User: The target is a PIN domain-containing protein from Clostridium.

Target sequence: MTYNGKYDCLILDADIYYKLVQFEDINAFVKIIDNITDKAYIHEYVYKEEILTKREQLEQLIAVKKLEILYPRNILDKIGYSVYKDSFKILCEEYIGLENLCKRHGHLGEVYSLAIAKALSITIFMSDEGGLKPIIKRLLNTGINDINMFRLKNIIHWIRHNPECDITRREAKKIFCYTCSKGNIKNRKRCFDDIWKI

Starting antibody Fv, numbered sequentially along its heavy (H:) and light (L:) chains: VH: QVQLVQSGAEVKKPGSSVKVSCKAFGGSLRNMAISWVRQAPGQGLEWMGRILPSFGSTNYAQKFQGRVTLIADKSTNTAYMELSSLRSEDTAVYYCAGGINLGDTRRLDIWGQGTMVTVSS VL: DIQMTQSPSSLSASVGDRVTITCRASQGISTELAWYQQKPEKAPKSLIYAASKLQSGVPSRFSGSGSGTDFTLTISSLQPEDFATYYCQQYYFDESTFGGGTKVEIK

Backbone model:
Amino acid sequence: MTYNGKYDCLILDADIYYKLVQFEDINAFVKIIDNITDKAYIHEYVYKEEILTKREQLEQLIAVKKLEILYPRNILDKIGYSVYKDSFKILCEEYIGLENLCKRHGHLGEVYSLAIAKALSITIFMSDEGGLKPIIKRLLNTGINDINMFRLKNIIHWIRHNPECDITRREAKKIFCYTCSKGNIKNRKRCFDDIWKI
Amino acid sequence: QVQLVQSGAEVKKPGSSVKVSCKAFGGSLRNMAISWVRQAPGQGLEWMGRILPSFGSTNYAQKFQGRVTLIADKSTNTAYMELSSLRSEDTAVYYCAGGINLGDTRRLDIWGQGTMVTVSS
Amino acid sequence: DIQMTQSPSSLSASVGDRVTITCRASQGISTELAWYQQKPEKAPKSLIYAASKLQSGVPSRFSGSGSGTDFTLTISSLQPEDFATYYCQQYYFDESTFGGGTKVEIK
């Protein structure tokens, strides 16, 4: 947490972006980001290759500085770029595997985001990818500037305890339950009720 | 429009230190990288270093390594350059300069007005 | 570090002349080169970035070209307000260096 009770910064992936902007009437992305962090980032790859819809909303958020694109070559010094490339390589070898590197629908957005987060010491990664937490702990975290994953359930829990963000229980439930596959809605409703009561 | 406004001229003795401020207006230091460039009288431009306020990272020209310290205070929207162990050859105009976004932190799109530092006994 | 050799160090020209200034880097810097204009007792002003991209508000008579090690700033038709000193700057990775400058004087 920052001095003002906010996180200093965070980086997010395409999945979280889509889930937070899906319901325009809620305006969840802006309400959450304005209250949870001083600055939100996305990696260049996520911006260019993964967020292929909702582009008008994306460009508006960038234009008003609610979201900013990280270009690794332009922001990292030589040492930082080396850390970035090493982190990317390790994640590709141990998490994705070489066979999946030629496929666009692998986990490249998460890998790029984690690699630049490591290089810039960004400690909050917003992603709803369930398998990443143990990978981050094993491969990237050393006890200093550790990366903490902030999944959608963590965001809902945060909303519950931060009423100033102006998101109602009904709106939060809509975000949590109706941004996943239809086969999971019953389980998501039960999980939401458990998150909201604590 | 983002503007960079620097502190006033200083006269310093050899062996002392100087701290020049650079305050940003019309934009947040969090969205910028700030470089420092000096120019001795009648001479060309000399790059001293760069700070990324959002990440606290710095890069210094080798010539100034160990003597220069770059600082950013996000709460006051002000960057600082401190140069220690001053010598007469450090007499120069000192500029802060930077880009208006993190798209390329090494660009010097906007410049402060400059701060004259005179080092004399 | 990367050394920038700028030439000529000075030149005399008349209004309307085509002026060409060059910079050579001691190693490849891709297109990570900028050009600046400085008038006496003023801060430098950005003209060109990424070797060839014109900064907002800069007249189209200014152009830049080059990649790798050899770069050129061209003023297609010199105007009275263009009499100034011009600097190139490499910004390849960590450290930046400026060329020695080119003073453009009235003939």

Expert: Every structure and binding outcome here is a computed prediction, and none comes from an assay.

User: If the L:D94→S variant were built, would it beat the starting design at binding the target?

Expert: Probably not; it is predicted to fall far short. L:D94, in CDR-L3, rests against target D77 and K78 and hydrogen-bonds to the K78 backbone. Serine is shorter and uncharged, so it may lose that hold, but the variant has no reliable pose to confirm this. The starting design remains the incumbent.

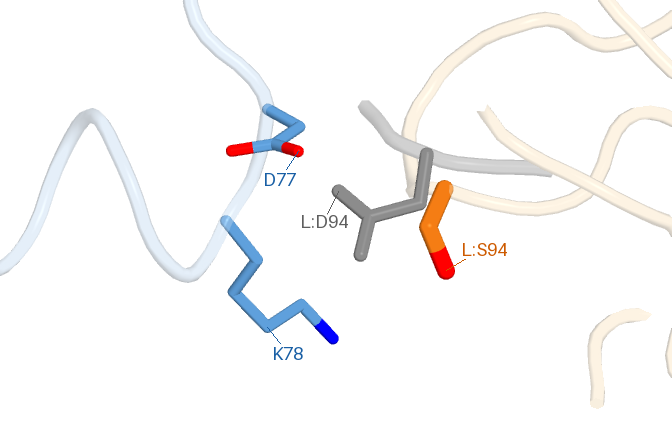
L:D94→S overlaid on the earlier pose near target D77 and K78, with the old side chain gray, the new one orange and target residues blue. The close-ups each come from a single predicted structure, whose polar contacts are dashed; some don't hold up in repeat predictions, and the text doesn't count them.

User: Does H:N31→D compromise recognition of the target?

Expert: No, predicted recognition improves. In CDR-H1, H:N31 hydrogen-bonds to target K39. Aspartate keeps nearly the same shape and turns that contact into a salt bridge. It also brings a negative charge close to target E68, but the attraction to the lysine appears to outweigh the repulsion. This design becomes the incumbent.

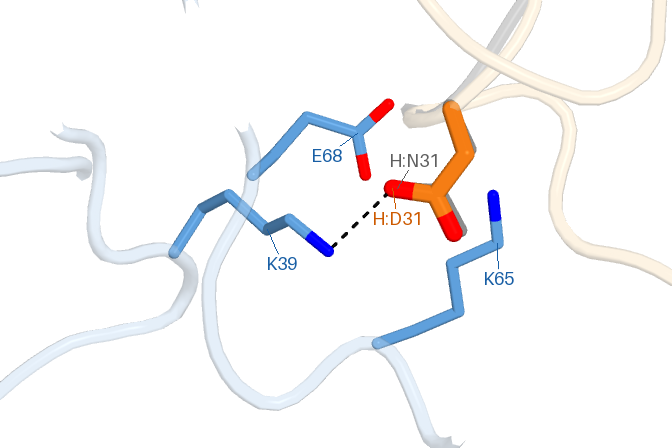
H:N31→D beside target K39, K65 and E68.

User: Rate H:G103→S + L:Y92→K + L:F93→L as positive, negative or null for affinity.

Expert: Positive, the predictions say. In CDR-H3, H:S103 keeps glycine's backbone hydrogen bond to target N74 and adds packing against Y71. In CDR-L3, L:Y92 only grazes target R73, whereas the backbone of L:K92 hydrogen-bonds to it, though two positive charges now sit close together. L:L93 gives up phenylalanine's packing on target R73, K78 and Y81 and finds no lasting contact.

Elsewhere, H:S57 gains a hydrogen bond to the target I75 backbone and packs against D77, while H:R106 moves its hydrogen bond from target N74 to the R73 backbone. L:D94 loses its D77 contact and its bond to K78, so those contacts alone may not explain its earlier sensitivity. No single mutation can take the credit, and all three carry forward.

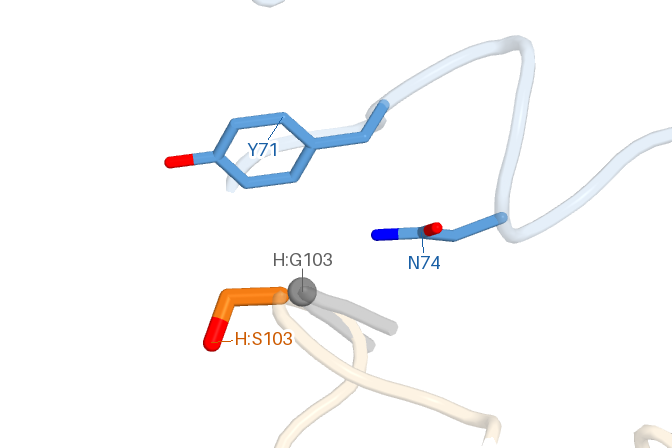
H:G103→S beside target Y71 and N74.

User: Would a design with H:F55→V bind better than the incumbent?

Expert: Probably not; it is expected to be much weaker. H:F55, in CDR-H2, lies against a largely hydrophobic patch of target Y41, L70, I75, L120 and I122. Valine is also hydrophobic, but likely too short to span it, and no dependable pose emerges. Phenylalanine stays.

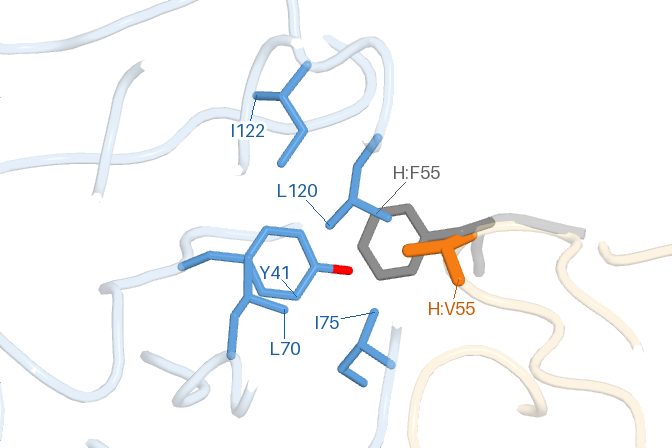
H:F55→V overlaid on the earlier pose, with target Y41, L70, I75, L120 and I122.

User: Does H:D31→S impair recognition?

Expert: Yes, predicted recognition suffers badly, and the binder's placement becomes uncertain. Serine cannot form aspartate's salt bridge with target K39, and may be too short to replace asparagine's hydrogen bond. Removing the like charge near target E68 apparently does not compensate. H:D31 is kept.

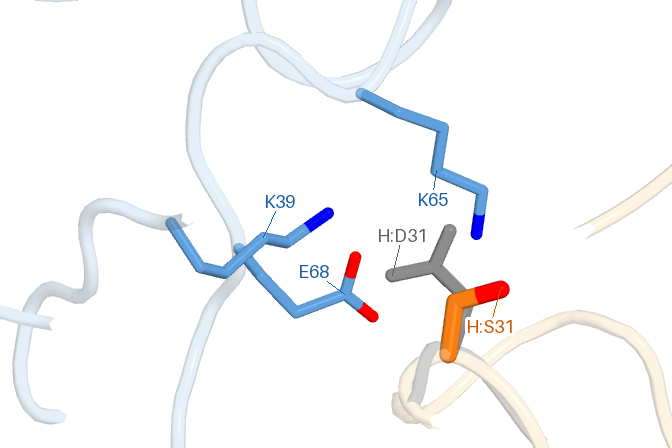
H:D31→S overlaid on the earlier pose, with target K39, K65 and E68.

User: Is H:F55→W positive, negative or null for affinity?

Expert: Strongly negative, most likely, with no trustworthy pose predicted. Tryptophan preserves aromatic character, but its double ring may not fit where phenylalanine meets target Y41, L70, I75, L120 and I122. Together with valine, it suggests that this patch selects for size and shape as well as hydrophobicity. The incumbent stands.

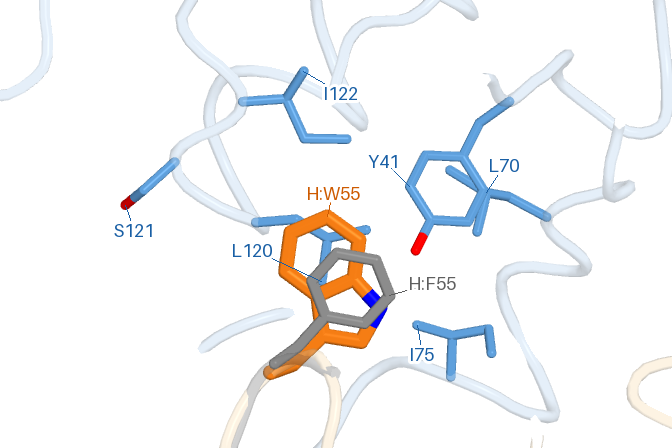
H:F55→W overlaid on the earlier pose, with target Y41, L70, I75, L120 and I122.

User: Assuming H:L102→E were made, would it outdo the incumbent?

Expert: Probably not; it is predicted to trail by a wide margin. H:L102, in CDR-H3, packs against target E68 and I75, and its backbone hydrogen-bonds to E68. Glutamate would put a negative charge beside an acidic residue and a hydrophobic one. That mismatch may be why no convincing complex forms, and the mutation is dropped.

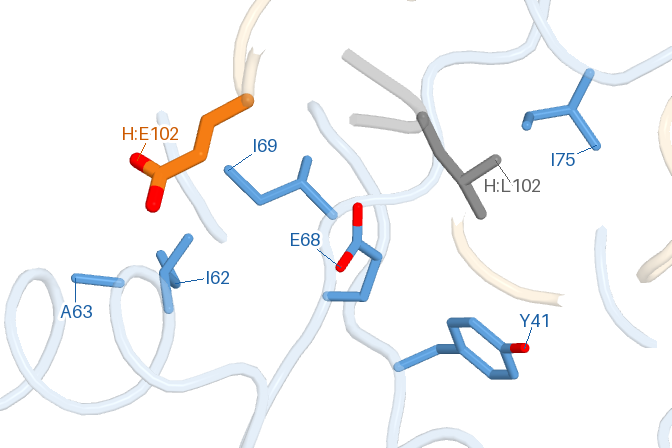
H:L102→E overlaid on the earlier pose, with target Y41, E68, I69 and I75.

User: Does H:T105→H harm recognition of the target?

Expert: Yes, severely, according to the predictions. H:T105, also in CDR-H3, sits against target N74 and hydrogen-bonds to its backbone. Histidine can form hydrogen bonds too, but its ring probably cannot reproduce the geometry of threonine's compact hydroxyl. Its own contacts are unresolved, and threonine remains.

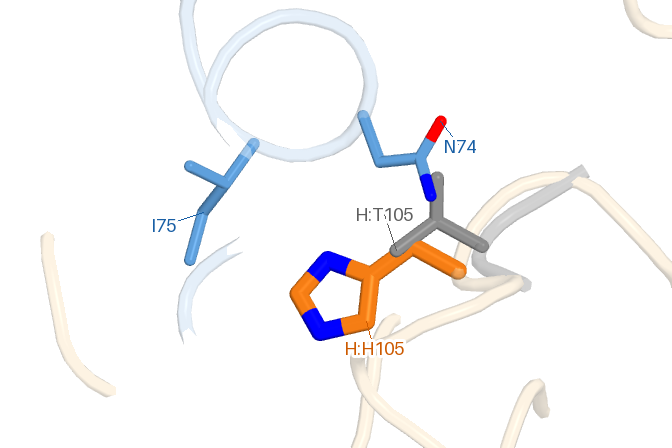
H:T105→H beside target N74 and I75.

User: How does H:T105→K rate for affinity: positive, negative or null?

Expert: Sharply negative in the predictions, again without a reliable pose. Lysine carries its hydrogen-bond donor at the end of a long, flexible chain, which seems a poor substitute for threonine's close contact with the target N74 backbone. The incumbent is unchanged.

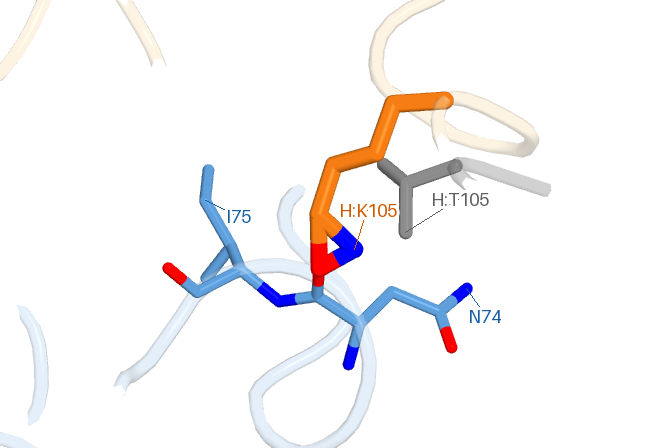
H:T105→K beside target N74 and I75.

User: Would an H:S103→W variant beat the incumbent?

Expert: Probably not; its expected binding is far poorer. H:S103 tucks against target Y71 while its backbone bonds to N74. Glycine and serine both allow that bond, so tryptophan's bulk may push the loop away, although the structure is too uncertain to show it. Serine is retained.

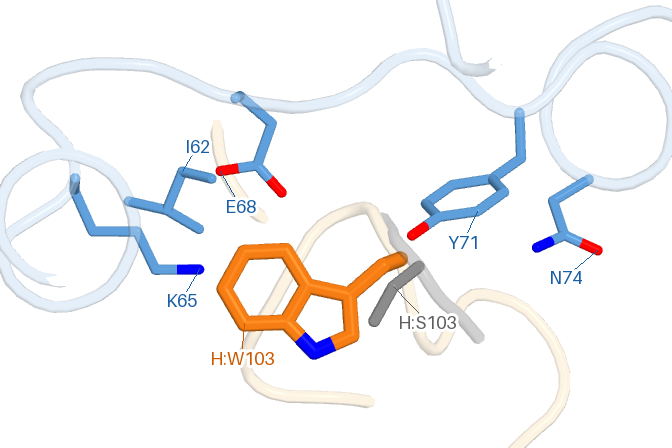
H:S103→W overlaid on the earlier pose, with target E68, Y71 and N74.

User: Is recognition compromised by H:R30→K + H:S54→P + H:S103→K?

Expert: Yes, it is predicted to drop steeply, with no settled pose. H:R30, in CDR-H1, forms a salt bridge with target D8, bonds to its backbone and packs against K39. Lysine keeps the charge but has fewer hydrogen-bond donors. H:S54 just brushes target Y41, yet proline could reshape CDR-H2, and H:K103 might crowd target Y71. Any of these could be responsible, and none is kept.

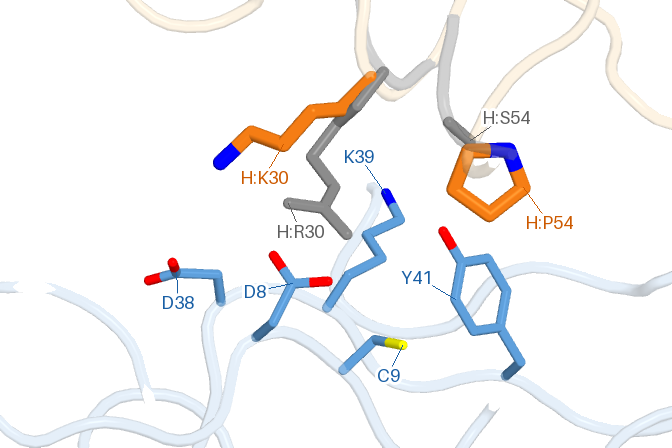
H:R30→K + H:S54→P overlaid on the earlier pose, with target D8, D38, K39 and Y41.

User: Rate H:L102→F for affinity: positive, negative or null?

Expert: Positive, most likely. Phenylalanine keeps leucine's packing against target E68 and I75 and also reaches L70, while the backbone hydrogen bond shifts from target E68 to N74. The larger nonpolar side chain plausibly covers more of the patch that H:F55 also touches, which fits the poor showing of glutamate here. This is the new incumbent.

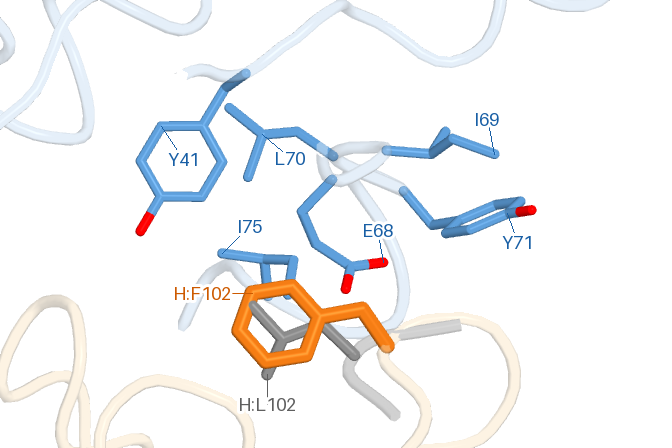
H:L102→F beside target Y41, E68, L70 and I75.

User: If H:R30→E + H:N101→E + H:F102→Y were built, would it bind better than the incumbent?

Expert: Probably not; it is modelled as much worse and cannot be placed with confidence. H:E30 would face target D8 with a like charge instead of a salt bridge. H:N101, in CDR-H3, makes only a glancing contact with target K65, so glutamate's effect there is unclear. H:Y102 adds a hydroxyl to a ring packed against target E68, L70 and I75. The effects cannot be separated, and the incumbent holds.

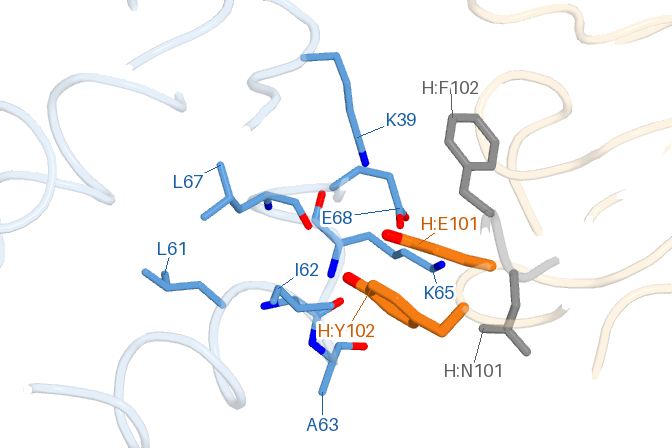
H:N101→E + H:F102→Y overlaid on the earlier pose, with target K39, K65 and E68.

User: Does H:R30→D + H:S54→I + H:N101→S weaken recognition?

Expert: Yes, greatly, as computed, and no credible pose is found. Aspartate reverses the charge that pairs with target D8. H:S54 and H:N101 have only marginal contacts to lose, with target Y41 and K65 respectively, though isoleucine adds bulk. The charge reversal is a natural suspect, but it is not tested alone. All three are discarded.

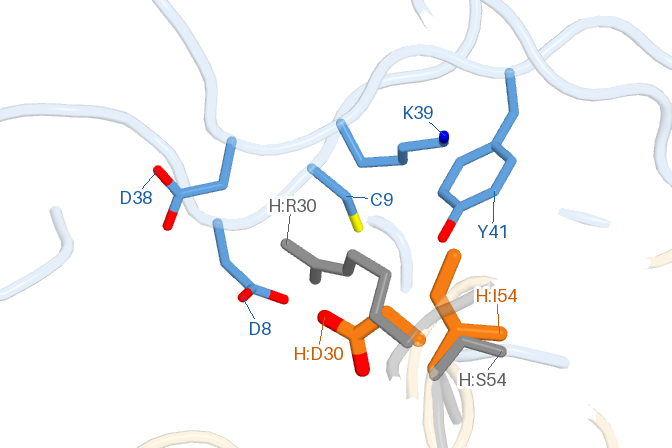
H:R30→D + H:S54→I overlaid on the earlier pose, with target D8, D38, K39 and Y41.

User: Positive, negative or null for affinity: H:R30→N + H:D31→I + H:T105→S?

Expert: Heavily negative, most likely, and the predicted complex is unreliable. The first two mutations remove the charges that pair with target D8 and K39. Serine keeps the hydroxyl of H:T105 but lacks the methyl group that may help it pack against target N74. With so much changed, this says little about serine by itself. Nothing carries forward.

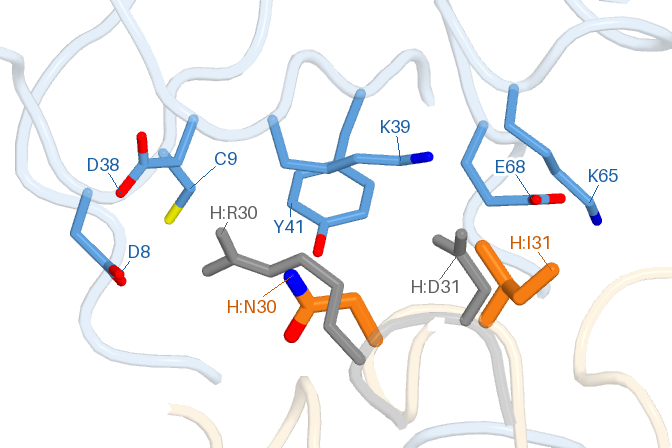
H:R30→N + H:D31→I overlaid on the earlier pose, with target D8, K39, K65 and E68.

User: With H:F102 now in place, would H:D31→S beat the incumbent?

Expert: Probably not; it is again predicted to fall well short, without a stable placement. H:D31 now packs against target K65 as well as pairing with K39. The gain at H:102 does not appear to make up for losing this aspartate, so it stays.

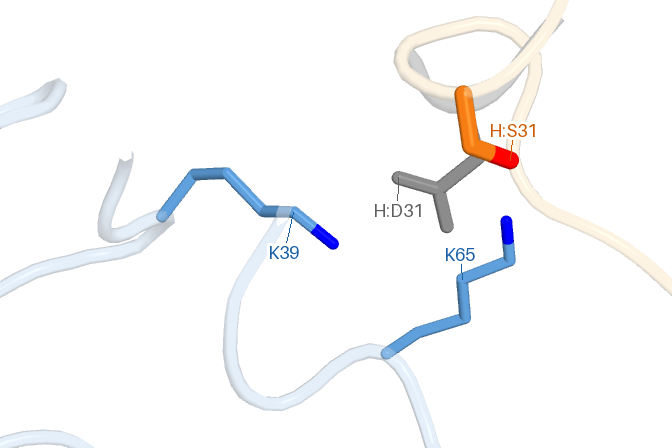
H:D31→S overlaid on the earlier pose, with target K39 and K65.

User: Does H:R30→N + H:F55→N + H:S57→A compromise recognition?

Expert: Yes, the predicted loss is large, and the binding mode is unresolved. H:N30 cannot form a salt bridge with target D8, and H:N55 offers a small polar group to the hydrophobic patch. H:S57, in CDR-H2, packs against target D77 and bonds to the I75 backbone, and alanine lacks its hydroxyl. Each could contribute, and the incumbent is kept.

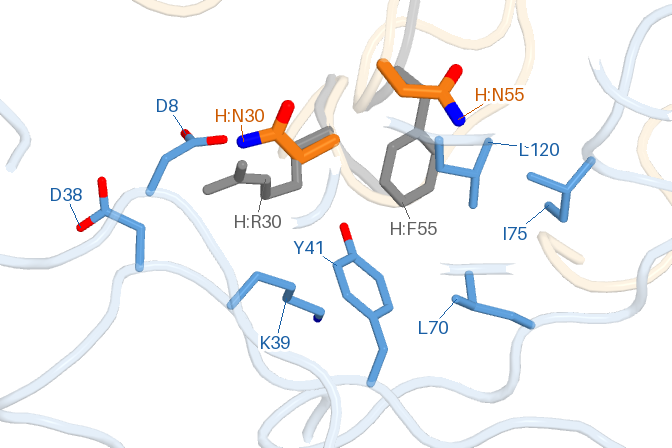
H:R30→N + H:F55→N overlaid on the earlier pose, with target D8, K39, Y41, L70 and I75.

User: Which design is best overall, and what does this target want from a binder?

Expert: The best carries H:N31→D + H:L102→F + H:G103→S + L:Y92→K + L:F93→L. It has a confidently modelled interface and is predicted to bind far better than the starting design.

Final sequence: VH: QVQLVQSGAEVKKPGSSVKVSCKAFGGSLRDMAISWVRQAPGQGLEWMGRILPSFGSTNYAQKFQGRVTLIADKSTNTAYMELSSLRSEDTAVYYCAGGINFSDTRRLDIWGQGTMVTVSS VL: DIQMTQSPSSLSASVGDRVTITCRASQGISTELAWYQQKPEKAPKSLIYAASKLQSGVPSRFSGSGSGTDFTLTISSLQPEDFATYYCQQYKLDESTFGGGTKVEIK

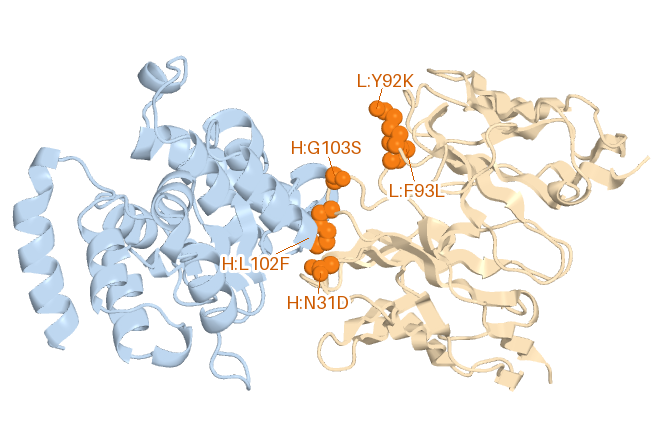
The whole final complex, with the target pale blue, the binder pale orange and side chains that differ from the start as orange spheres.

The heavy chain carries the modelled interface. At its hydrophobic core, the predictions favor phenylalanine at both H:55 and H:102, sharing target L70 and I75, with H:L52 also against I75. Alongside, they favor complementary charges: H:D31 for target K39, and H:R30 and framework H:K74 for target D8. The case for H:D31 is firmest, since H:R30 changes only in combinations and H:K74 never does.

Along target Y71 to D77, they favor small polar side chains at H:S57, H:S103 and H:T105, with hydrogen bonds that often involve backbone atoms. H:R106 adds one to the target R73 backbone, and the H:I100 backbone bonds to target K65.

The predictions argue against valine or tryptophan at H:55, glutamate at H:102, serine at H:31, and bulky or long side chains at H:103 and H:105. They also counsel caution at L:D94, where serine fares badly in the starting design, even though its original contacts later disappear.